Side-chain swaps in an antibody Fv directed at a GYD domain

Target, a GYD domain superfamily protein: MPYYVILSTLTDDGRETLKENPERILEVNKEIEKMGIRVIQQFAVLGPYDFVNIVEAPDNITVMKMSVELGSRGTVQLMTMPAISVEELIKSLKV

Starting Fv: VH: QVQLVQSGAEVKKPGSSVKVSCKASGGKFRYWIISWVRQAPGQGLEWMGGIRVSHGITNYAQKFQGRVTITADESTSTAYMELSSLRSEDTAVYYCARAGRYFGEFDFWGQGTLVTVSS VL: DIQMTQSPSSLSASVGDRVTITCRASQSIGILLNWYQQKPGKAPKLLIYAADILQSGVPSRFSGSGSGTDFTLTISSLQPEDFATYYCQQGNPSSSTFGQGTKVEIK

Computed backbone of the complex, before any changes:
Amino acid sequence: MPYYVILSTLTDDGRETLKENPERILEVNKEIEKMGIRVIQQFAVLGPYDFVNIVEAPDNITVMKMSVELGSRGTVQLMTMPAISVEELIKSLKV
Amino acid sequence: QVQLVQSGAEVKKPGSSVKVSCKASGGKFRYWIISWVRQAPGQGLEWMGGIRVSHGITNYAQKFQGRVTITADESTSTAYMELSSLRSEDTAVYYCARAGRYFGEFDFWGQGTLVTVSS
Amino acid sequence: DIQMTQSPSSLSASVGDRVTITCRASQSIGILLNWYQQKPGKAPKLLIYAADILQSGVPSRFSGSGSGTDFTLTISSLQPEDFATYYCQQGNPSSSTFGQGTKVEIK
Repeated sequence: MPYYVILSTLTDDGRETLKENPERILEVNKEIEKMGIRVIQQFAVLGPYDFVNIVEAPDNITVMKMSVELGSRGTVQLMTMPAISVEELIKSLKV
Repeated sequence: QVQLVQSGAEVKKPGSSVKVSCKASGGKFRYWIISWVRQAPGQGLEWMGGIRVSHGITNYAQKFQGRVTITADESTSTAYMELSSLRSEDTAVYYCARAGRYFGEFDFWGQGTLVTVSS
Repeated sequence: DIQMTQSPSSLSASVGDRVTITCRASQSIGILLNWYQQKPGKAPKLLIYAADILQSGVPSRFSGSGSGTDFTLTISSLQPEDFATYYCQQGNPSSSTFGQGTKVEIK
């Protein structure tokens, strides 16, 4: 399955939700996995974004639907990058 | 602790309007979603609509579109539901409830307000 | 609006019974399905949210399952305080709907 790197920024509403219910992060991960998206790695980070997620998903449409669904709740904005591993890139260049 | 306290019971005549209040405490009301749910005697729960307090964005069930108005006053931490053109079938208990942002779960409820519509 | 259909409308059961209530959505709602218990004269009480997550303070005999259109609430061993009406709710924050309810009565 293709990889994606997803950078998340919390809105004010999202920050208040997490203060009240920090376990909501893992509960949303369960929802995402039921959509067919596997969360490989997830970090809370400092800087212009709040989370870095590395996921596998079957295609762009699946990730776009997840992004619209989560964004519509007014808690997060996602910046998503389709990705390949460095190993895959190296192999493709050695032909 | 989160608490929602509603205004008292009302008796109304057909064709009039009712406005029910829901005073919130125990958190930052401006970040809440307040929904209104009614229950006619012996009947099930019926979602009427809700408001995202911070932005004033409202959503209404299609059945009540045009008759219901939901508002919020951040300065008093109070939400309101006004139902116009009352009919006898609008006799019900009206609840306010807080809805979660992610899953829409109603985790806290007001005590309910009985509205009786009779001539 | 998304219609939510509960089954059965009512059931009779004994203390200790395993009780299963189902809820069907007219279109896929993902996992946005919440369950409530209501006793006469009281406001509803949240039991389960996001299809299978137990609300804090709710006994572990309650469980939920399902995704998409078909959902189930299970009470593994019915207790005297569980005789009530149960509702499912489609949890889209912008447009919500309840099932018609399932009354669980003592046999």

The site is largely helical and rich in charge. Acidic Asp12, Asp13, Glu16, Glu20, Glu27 and Glu31 lie alongside basic Arg24, Lys30, Lys34 and Arg73, with Gly74 and Thr75 in a loop. Antibody residues are labelled heavy or light and numbered sequentially along each chain; unlabelled residues belong to the target. All structures and binding effects come from computer modelling, not measurement. Each candidate is compared with the parent sequence, the best design up to that point.

Candidate 1 is heavy Tyr102Val, in CDR-H3. The tyrosine contacts Thr17, Arg24, Val28, Arg73 and Thr75, hydrogen-bonding to Thr75 and, through a backbone interaction, to Arg73. Predicted binding is greatly improved, and this becomes the parent sequence. Valine keeps only the Arg24 and Arg73 contacts, including the backbone bond. Elsewhere, heavy Arg52 gains a bond to the Arg73 backbone and light Asp52 a salt bridge to Lys34. Removing the bulky ring may let the Fv settle more comfortably.

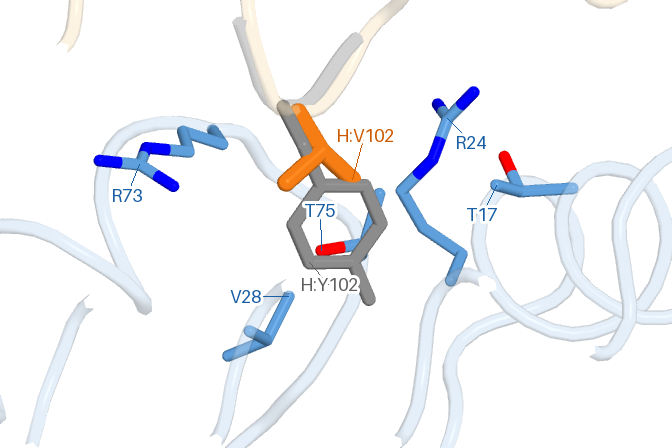
Heavy Tyr102Val near Thr17, Arg24, Val28, Arg73 and Thr75, with the old side chain gray, the new one orange and target residues blue. Only one of the repeated predictions is pictured each time, with dashes for its possible hydrogen bonds; the discussion ignores those that don't recur across predictions.

Candidate 2 is heavy Arg101Gln + Val102Asp + Phe103Arg. In the parent, heavy Arg101 pairs with Asp13 and touches Thr75, heavy Val102 meets Arg24 and Arg73, and heavy Phe103 rests on Arg24, Glu27 and Val28. Predicted affinity decreases sharply, and no reliable complex emerges. Losing a salt bridge and placing an arginine near Arg24 could both hurt, but the swaps cannot be judged separately.

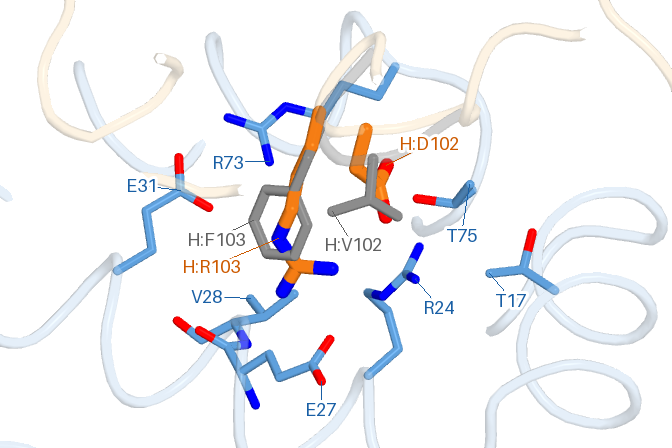
Heavy Val102Asp and Phe103Arg overlaid on the parent's pose, near Arg24, Glu27, Val28 and Arg73.

Candidate 3, heavy Arg101His, alters only the residue that contacts Asp13 and Thr75. It is a much poorer predicted binder, with no dependable placement on the target. Histidine is shorter and mostly neutral, so this parent may rely on the arginine's salt bridge.

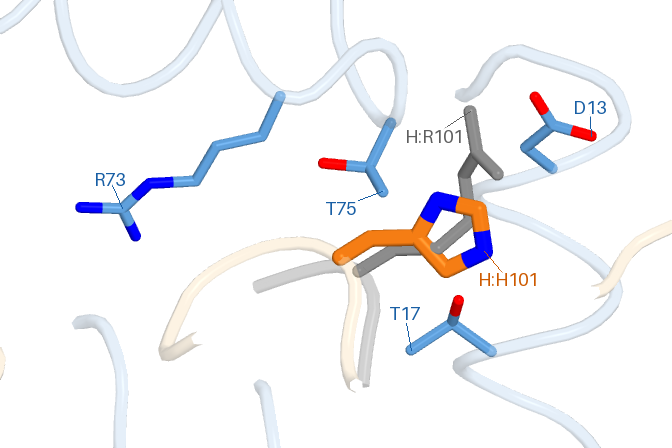
Heavy Arg101His overlaid on the parent's pose, near Asp13, Thr17, Arg73 and Thr75.

Candidate 4 is heavy Arg52Gln, in CDR-H2, where the arginine hydrogen-bonds to the Arg73 backbone. The result is a large predicted loss and an uncertain binding geometry. Glutamine can also donate hydrogen bonds, but probably lacks the reach or charge needed here.

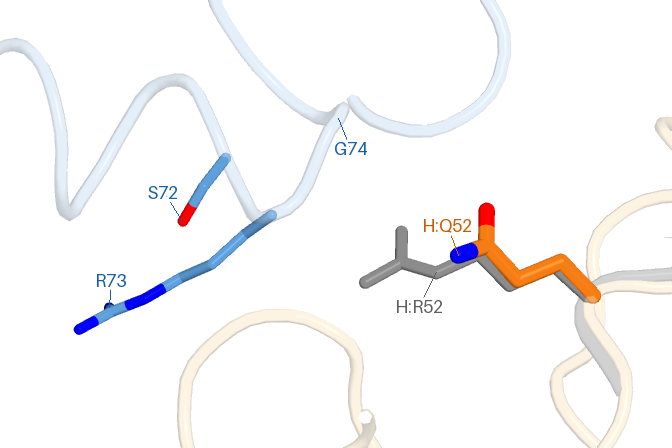
Heavy Arg52Gln overlaid on the parent's pose, near Ser72, Arg73 and Gly74.

Candidate 5, light Tyr49Leu, changes a framework residue that lies against Glu27 and hydrogen-bonds to it. The modelled interaction gets far weaker, and the complex is no longer well defined. Leucine has neither the ring nor the hydroxyl, and presumably makes a poor neighbour for a carboxylate.

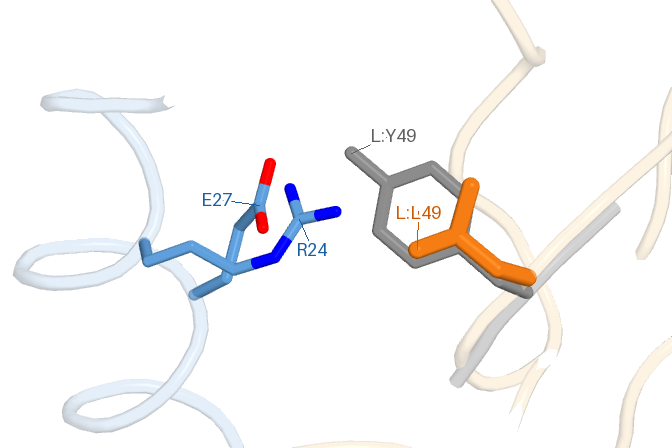
Light Tyr49Leu near Arg24 and Glu27.

Candidate 6 combines heavy Tyr31Asn + heavy Val102Glu + light Ile31Val. The outgoing tyrosine, in CDR-H1, covers Asp12, Asp13 and Glu16; the valine touches Arg24 and Arg73; the isoleucine, in CDR-L1, touches Glu31 and Lys34. Predicted affinity increases, and all three swaps enter the parent sequence. Heavy Asn31 hydrogen-bonds to Asp12 and Asp13, while light Val31 retains the isoleucine's partners. Heavy Glu102 adds contact with Val28 and a hydrogen bond to Thr75, and heavy Arg52 shifts its bond to the Ser72 backbone. An amide facing acids and an acid between arginines both make chemical sense, though no single swap can be credited.

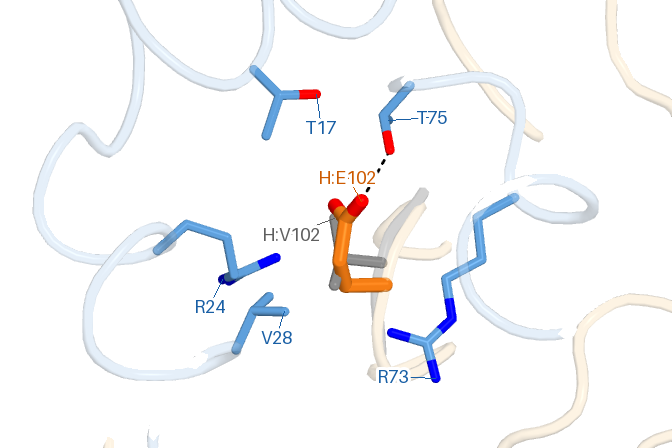
Heavy Val102Glu near Thr17, Arg24, Val28, Arg73 and Thr75.

Candidate 7 is heavy Ser54Lys, at a CDR-H2 serine that only grazes Asp13. Predicted binding is reduced. The lysine does form a salt bridge with Asp13, but the heavy Lys28 bridge to Glu16 disappears, as do the hydrogen bonds from heavy Asn31 to Asp13 and heavy Arg52 to Ser72. The long side chain seems to disrupt more than it adds.

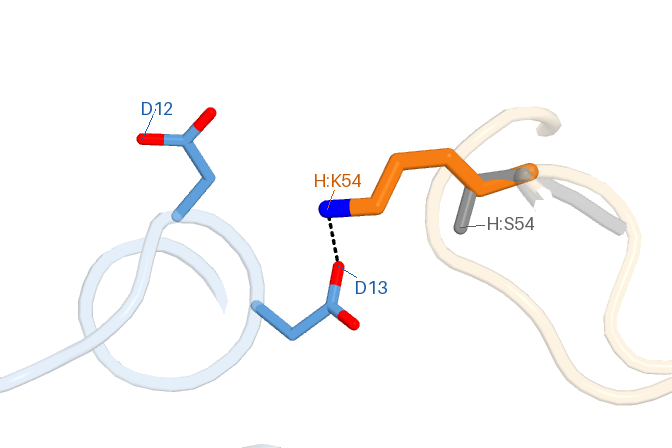
Heavy Ser54Lys near Asp12 and Asp13.

Candidate 8, light Tyr49Met, returns to the tyrosine bonded to Glu27. This is a poorer predicted binder. Methionine lies against Arg24 and Glu27 but makes no hydrogen bond. Together with the leucine result, this suggests that nonpolar contact alone cannot replace the tyrosine.

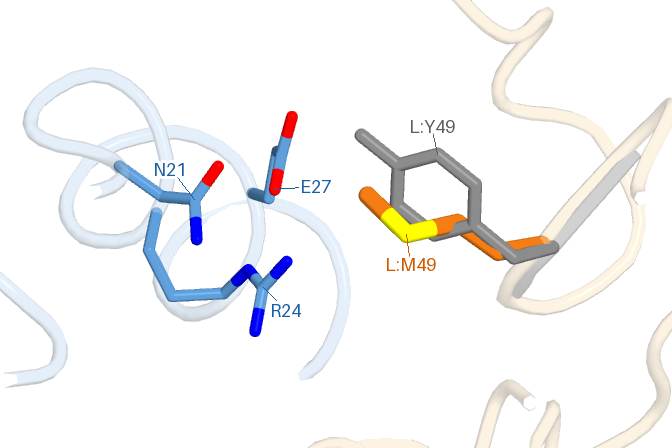
Light Tyr49Met near Asn21, Arg24 and Glu27.

Candidate 9 is light Ile53Ala, in CDR-L2, where the isoleucine also leans on Glu27. Predicted affinity decreases steeply, leaving no trustworthy model of the complex. A lone methyl group is probably too small to maintain that packing.

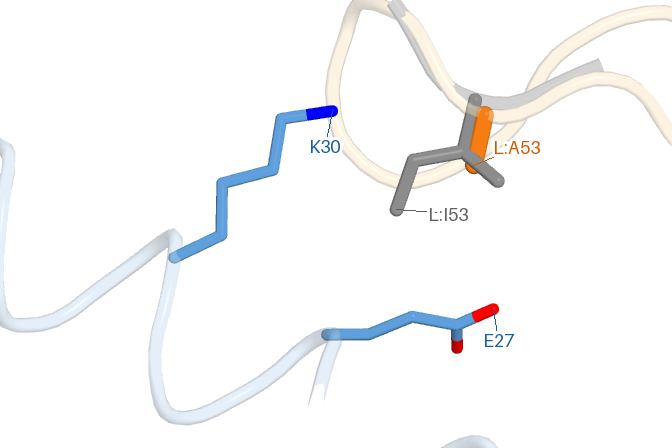
Light Ile53Ala near Glu27 and Lys30.

Candidate 10, light Asp52Leu, replaces the aspartate that bridges Lys30 and Lys34. The modelled interaction gets much weaker, and the Fv's position becomes uncertain. The likely cause is that the lysines lose their countercharge and face a hydrocarbon instead.

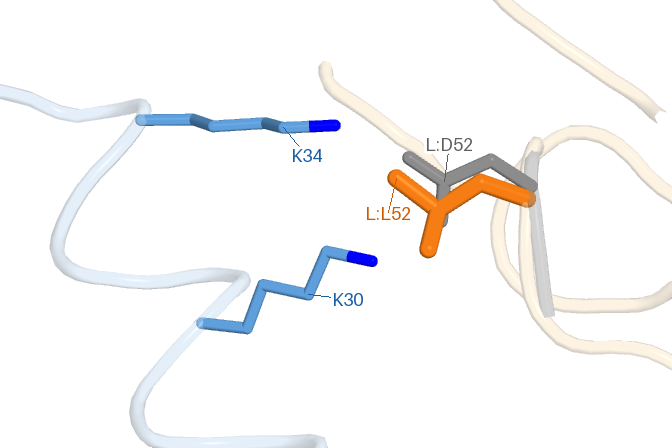
Light Asp52Leu overlaid on the parent's pose, near Lys30 and Lys34.

Candidate 11 is heavy Asn31Leu + Phe103Glu + Glu105Gln. The asparagine bonds to Asp12 and Asp13, the phenylalanine spans Arg24, Glu27, Val28 and Glu31, and the glutamate pairs with Arg24. A large predicted loss follows, without a credible bound structure. The swaps remove hydrogen-bond donors, aromatic packing and a charge pair, and bring an acid near Glu27 and Glu31; any of these could be responsible.

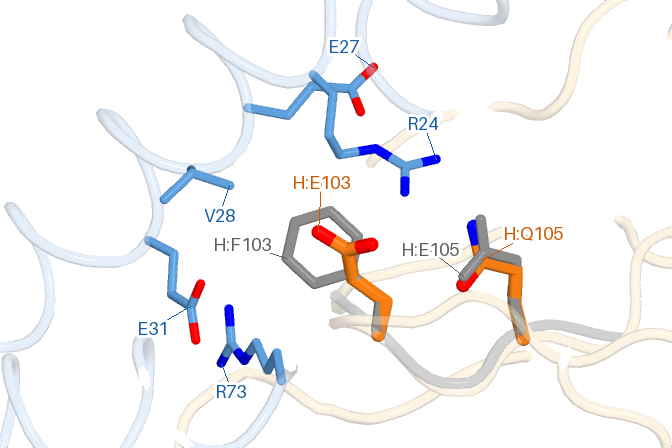
Heavy Phe103Glu and Glu105Gln overlaid on the parent's pose, near Arg24, Glu27, Val28, Glu31 and Arg73.

Candidate 12 applies heavy Arg101His to the current parent, in which the arginine still pairs with Asp13 and touches Thr75. Predicted binding is improved, and the swap is carried forward. Histidine keeps both contacts, exchanging the salt bridge for a hydrogen bond to the Arg73 backbone. Heavy Ser54 now bonds to Asp13, heavy Asn31 packs against it, and heavy Arg52 regains the Arg73 backbone. The contrast with candidate 3 points to the swaps from candidate 6: with heavy Asn31 available to engage Asp13, the arginine may be dispensable.

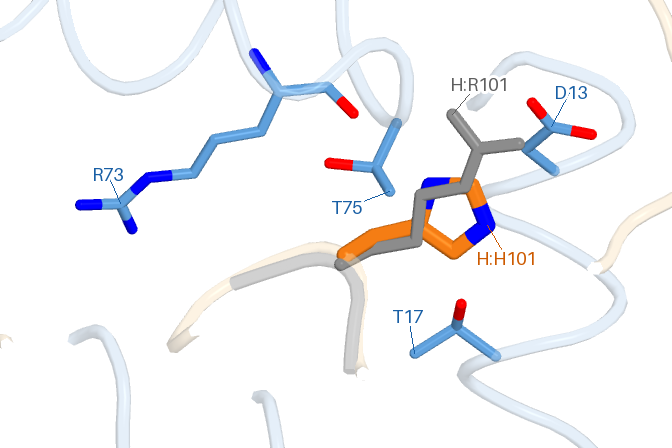
Heavy Arg101His near Asp13, Thr17, Arg73 and Thr75.

Candidate 13 is heavy Glu102Leu. The glutamate sits among Arg24, Val28, Arg73 and Thr75, hydrogen-bonds to the latter two and now also forms a salt bridge with Arg73. Predicted binding is severely reduced, and no convincing complex is obtained. Valine served in an earlier parent, so lost charge may be only part of the reason; leucine's extra bulk could also fit badly.

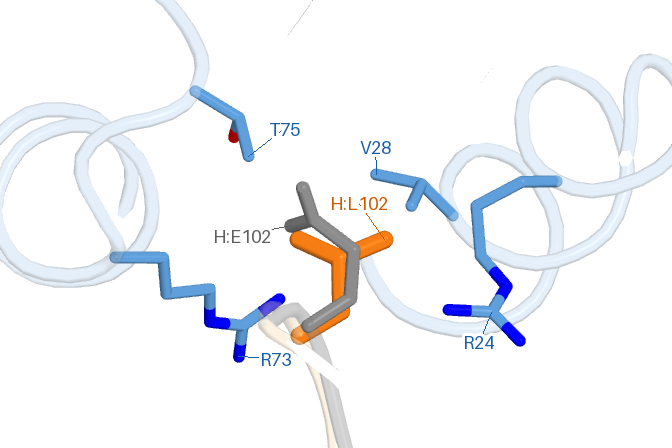
Heavy Glu102Leu overlaid on the parent's pose, near Arg24, Val28, Arg73 and Thr75.

Candidate 14, heavy Glu102Asp, shortens the same glutamate, the partner of Arg73 and Thr75. Predicted binding is essentially unchanged, and the parent is kept. Aspartate loses Thr75 but forms salt bridges with both Arg24 and Arg73, apparently an even trade.

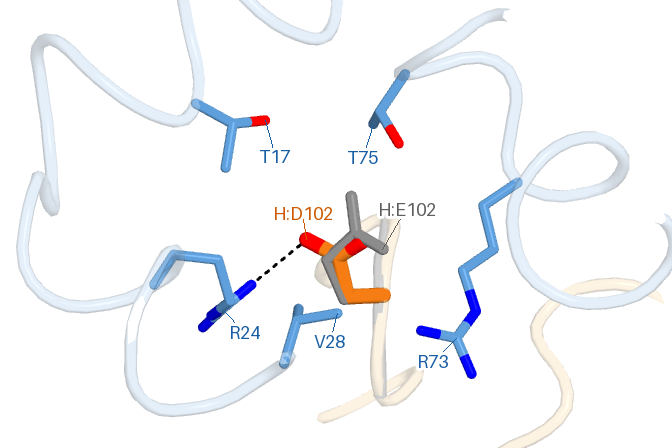
Heavy Glu102Asp near Thr17, Arg24, Val28, Arg73 and Thr75.

Candidate 15 is light Ile53Val, at the isoleucine that rests on Glu27. Predicted affinity stays about level, so the swap is not adopted. Valine preserves the contact, suggesting that its branched side chain supplies enough bulk where alanine does not.

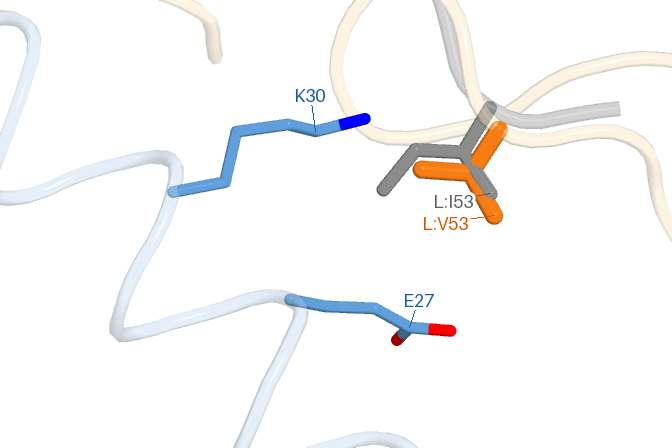
Light Ile53Val near Glu27 and Lys30.

The best design overall is candidate 12, which differs from the start by heavy Tyr31Asn + heavy Arg101His + heavy Tyr102Glu + light Ile31Val. It is a far better predicted binder than the starting Fv, and its interface is modelled with confidence.

Final Fv: VH: QVQLVQSGAEVKKPGSSVKVSCKASGGKFRNWIISWVRQAPGQGLEWMGGIRVSHGITNYAQKFQGRVTITADESTSTAYMELSSLRSEDTAVYYCARAGHEFGEFDFWGQGTLVTVSS VL: DIQMTQSPSSLSASVGDRVTITCRASQSIGVLLNWYQQKPGKAPKLLIYAADILQSGVPSRFSGSGSGTDFTLTISSLQPEDFATYYCQQGNPSSSTFGQGTKVEIK

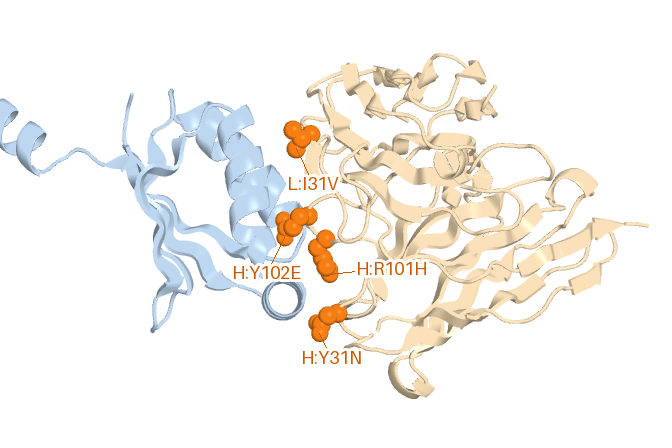
The final complex, with the target pale blue, the Fv pale orange and side chains that differ from the start as orange spheres.

Against this target, the predictions favor an acid at heavy 102, between Arg24 and Arg73. Valine also works there in an earlier parent, whereas tyrosine and leucine fare poorly. They favor arginine at heavy 52 for the backbone of Ser72 or Arg73, and aspartate at light 52 for Lys30 and Lys34. Glu27 is best met by tyrosine at light 49 and isoleucine or valine at light 53. Around Asp13, the preferred set is compact and polar: heavy Asn31, Ser54 and His101, although histidine helps only in the parent carrying the candidate 6 swaps. Heavy Phe103 packing and the salt bridges of heavy Lys28, Arg98 and Glu105 to Glu16, Glu20 and Arg24 persist, but none is tested alone. The models argue against replacing polar partners with nonpolar side chains, trimming light 53 to alanine, or adding a lysine at heavy 54 whose new salt bridge costs established bonds.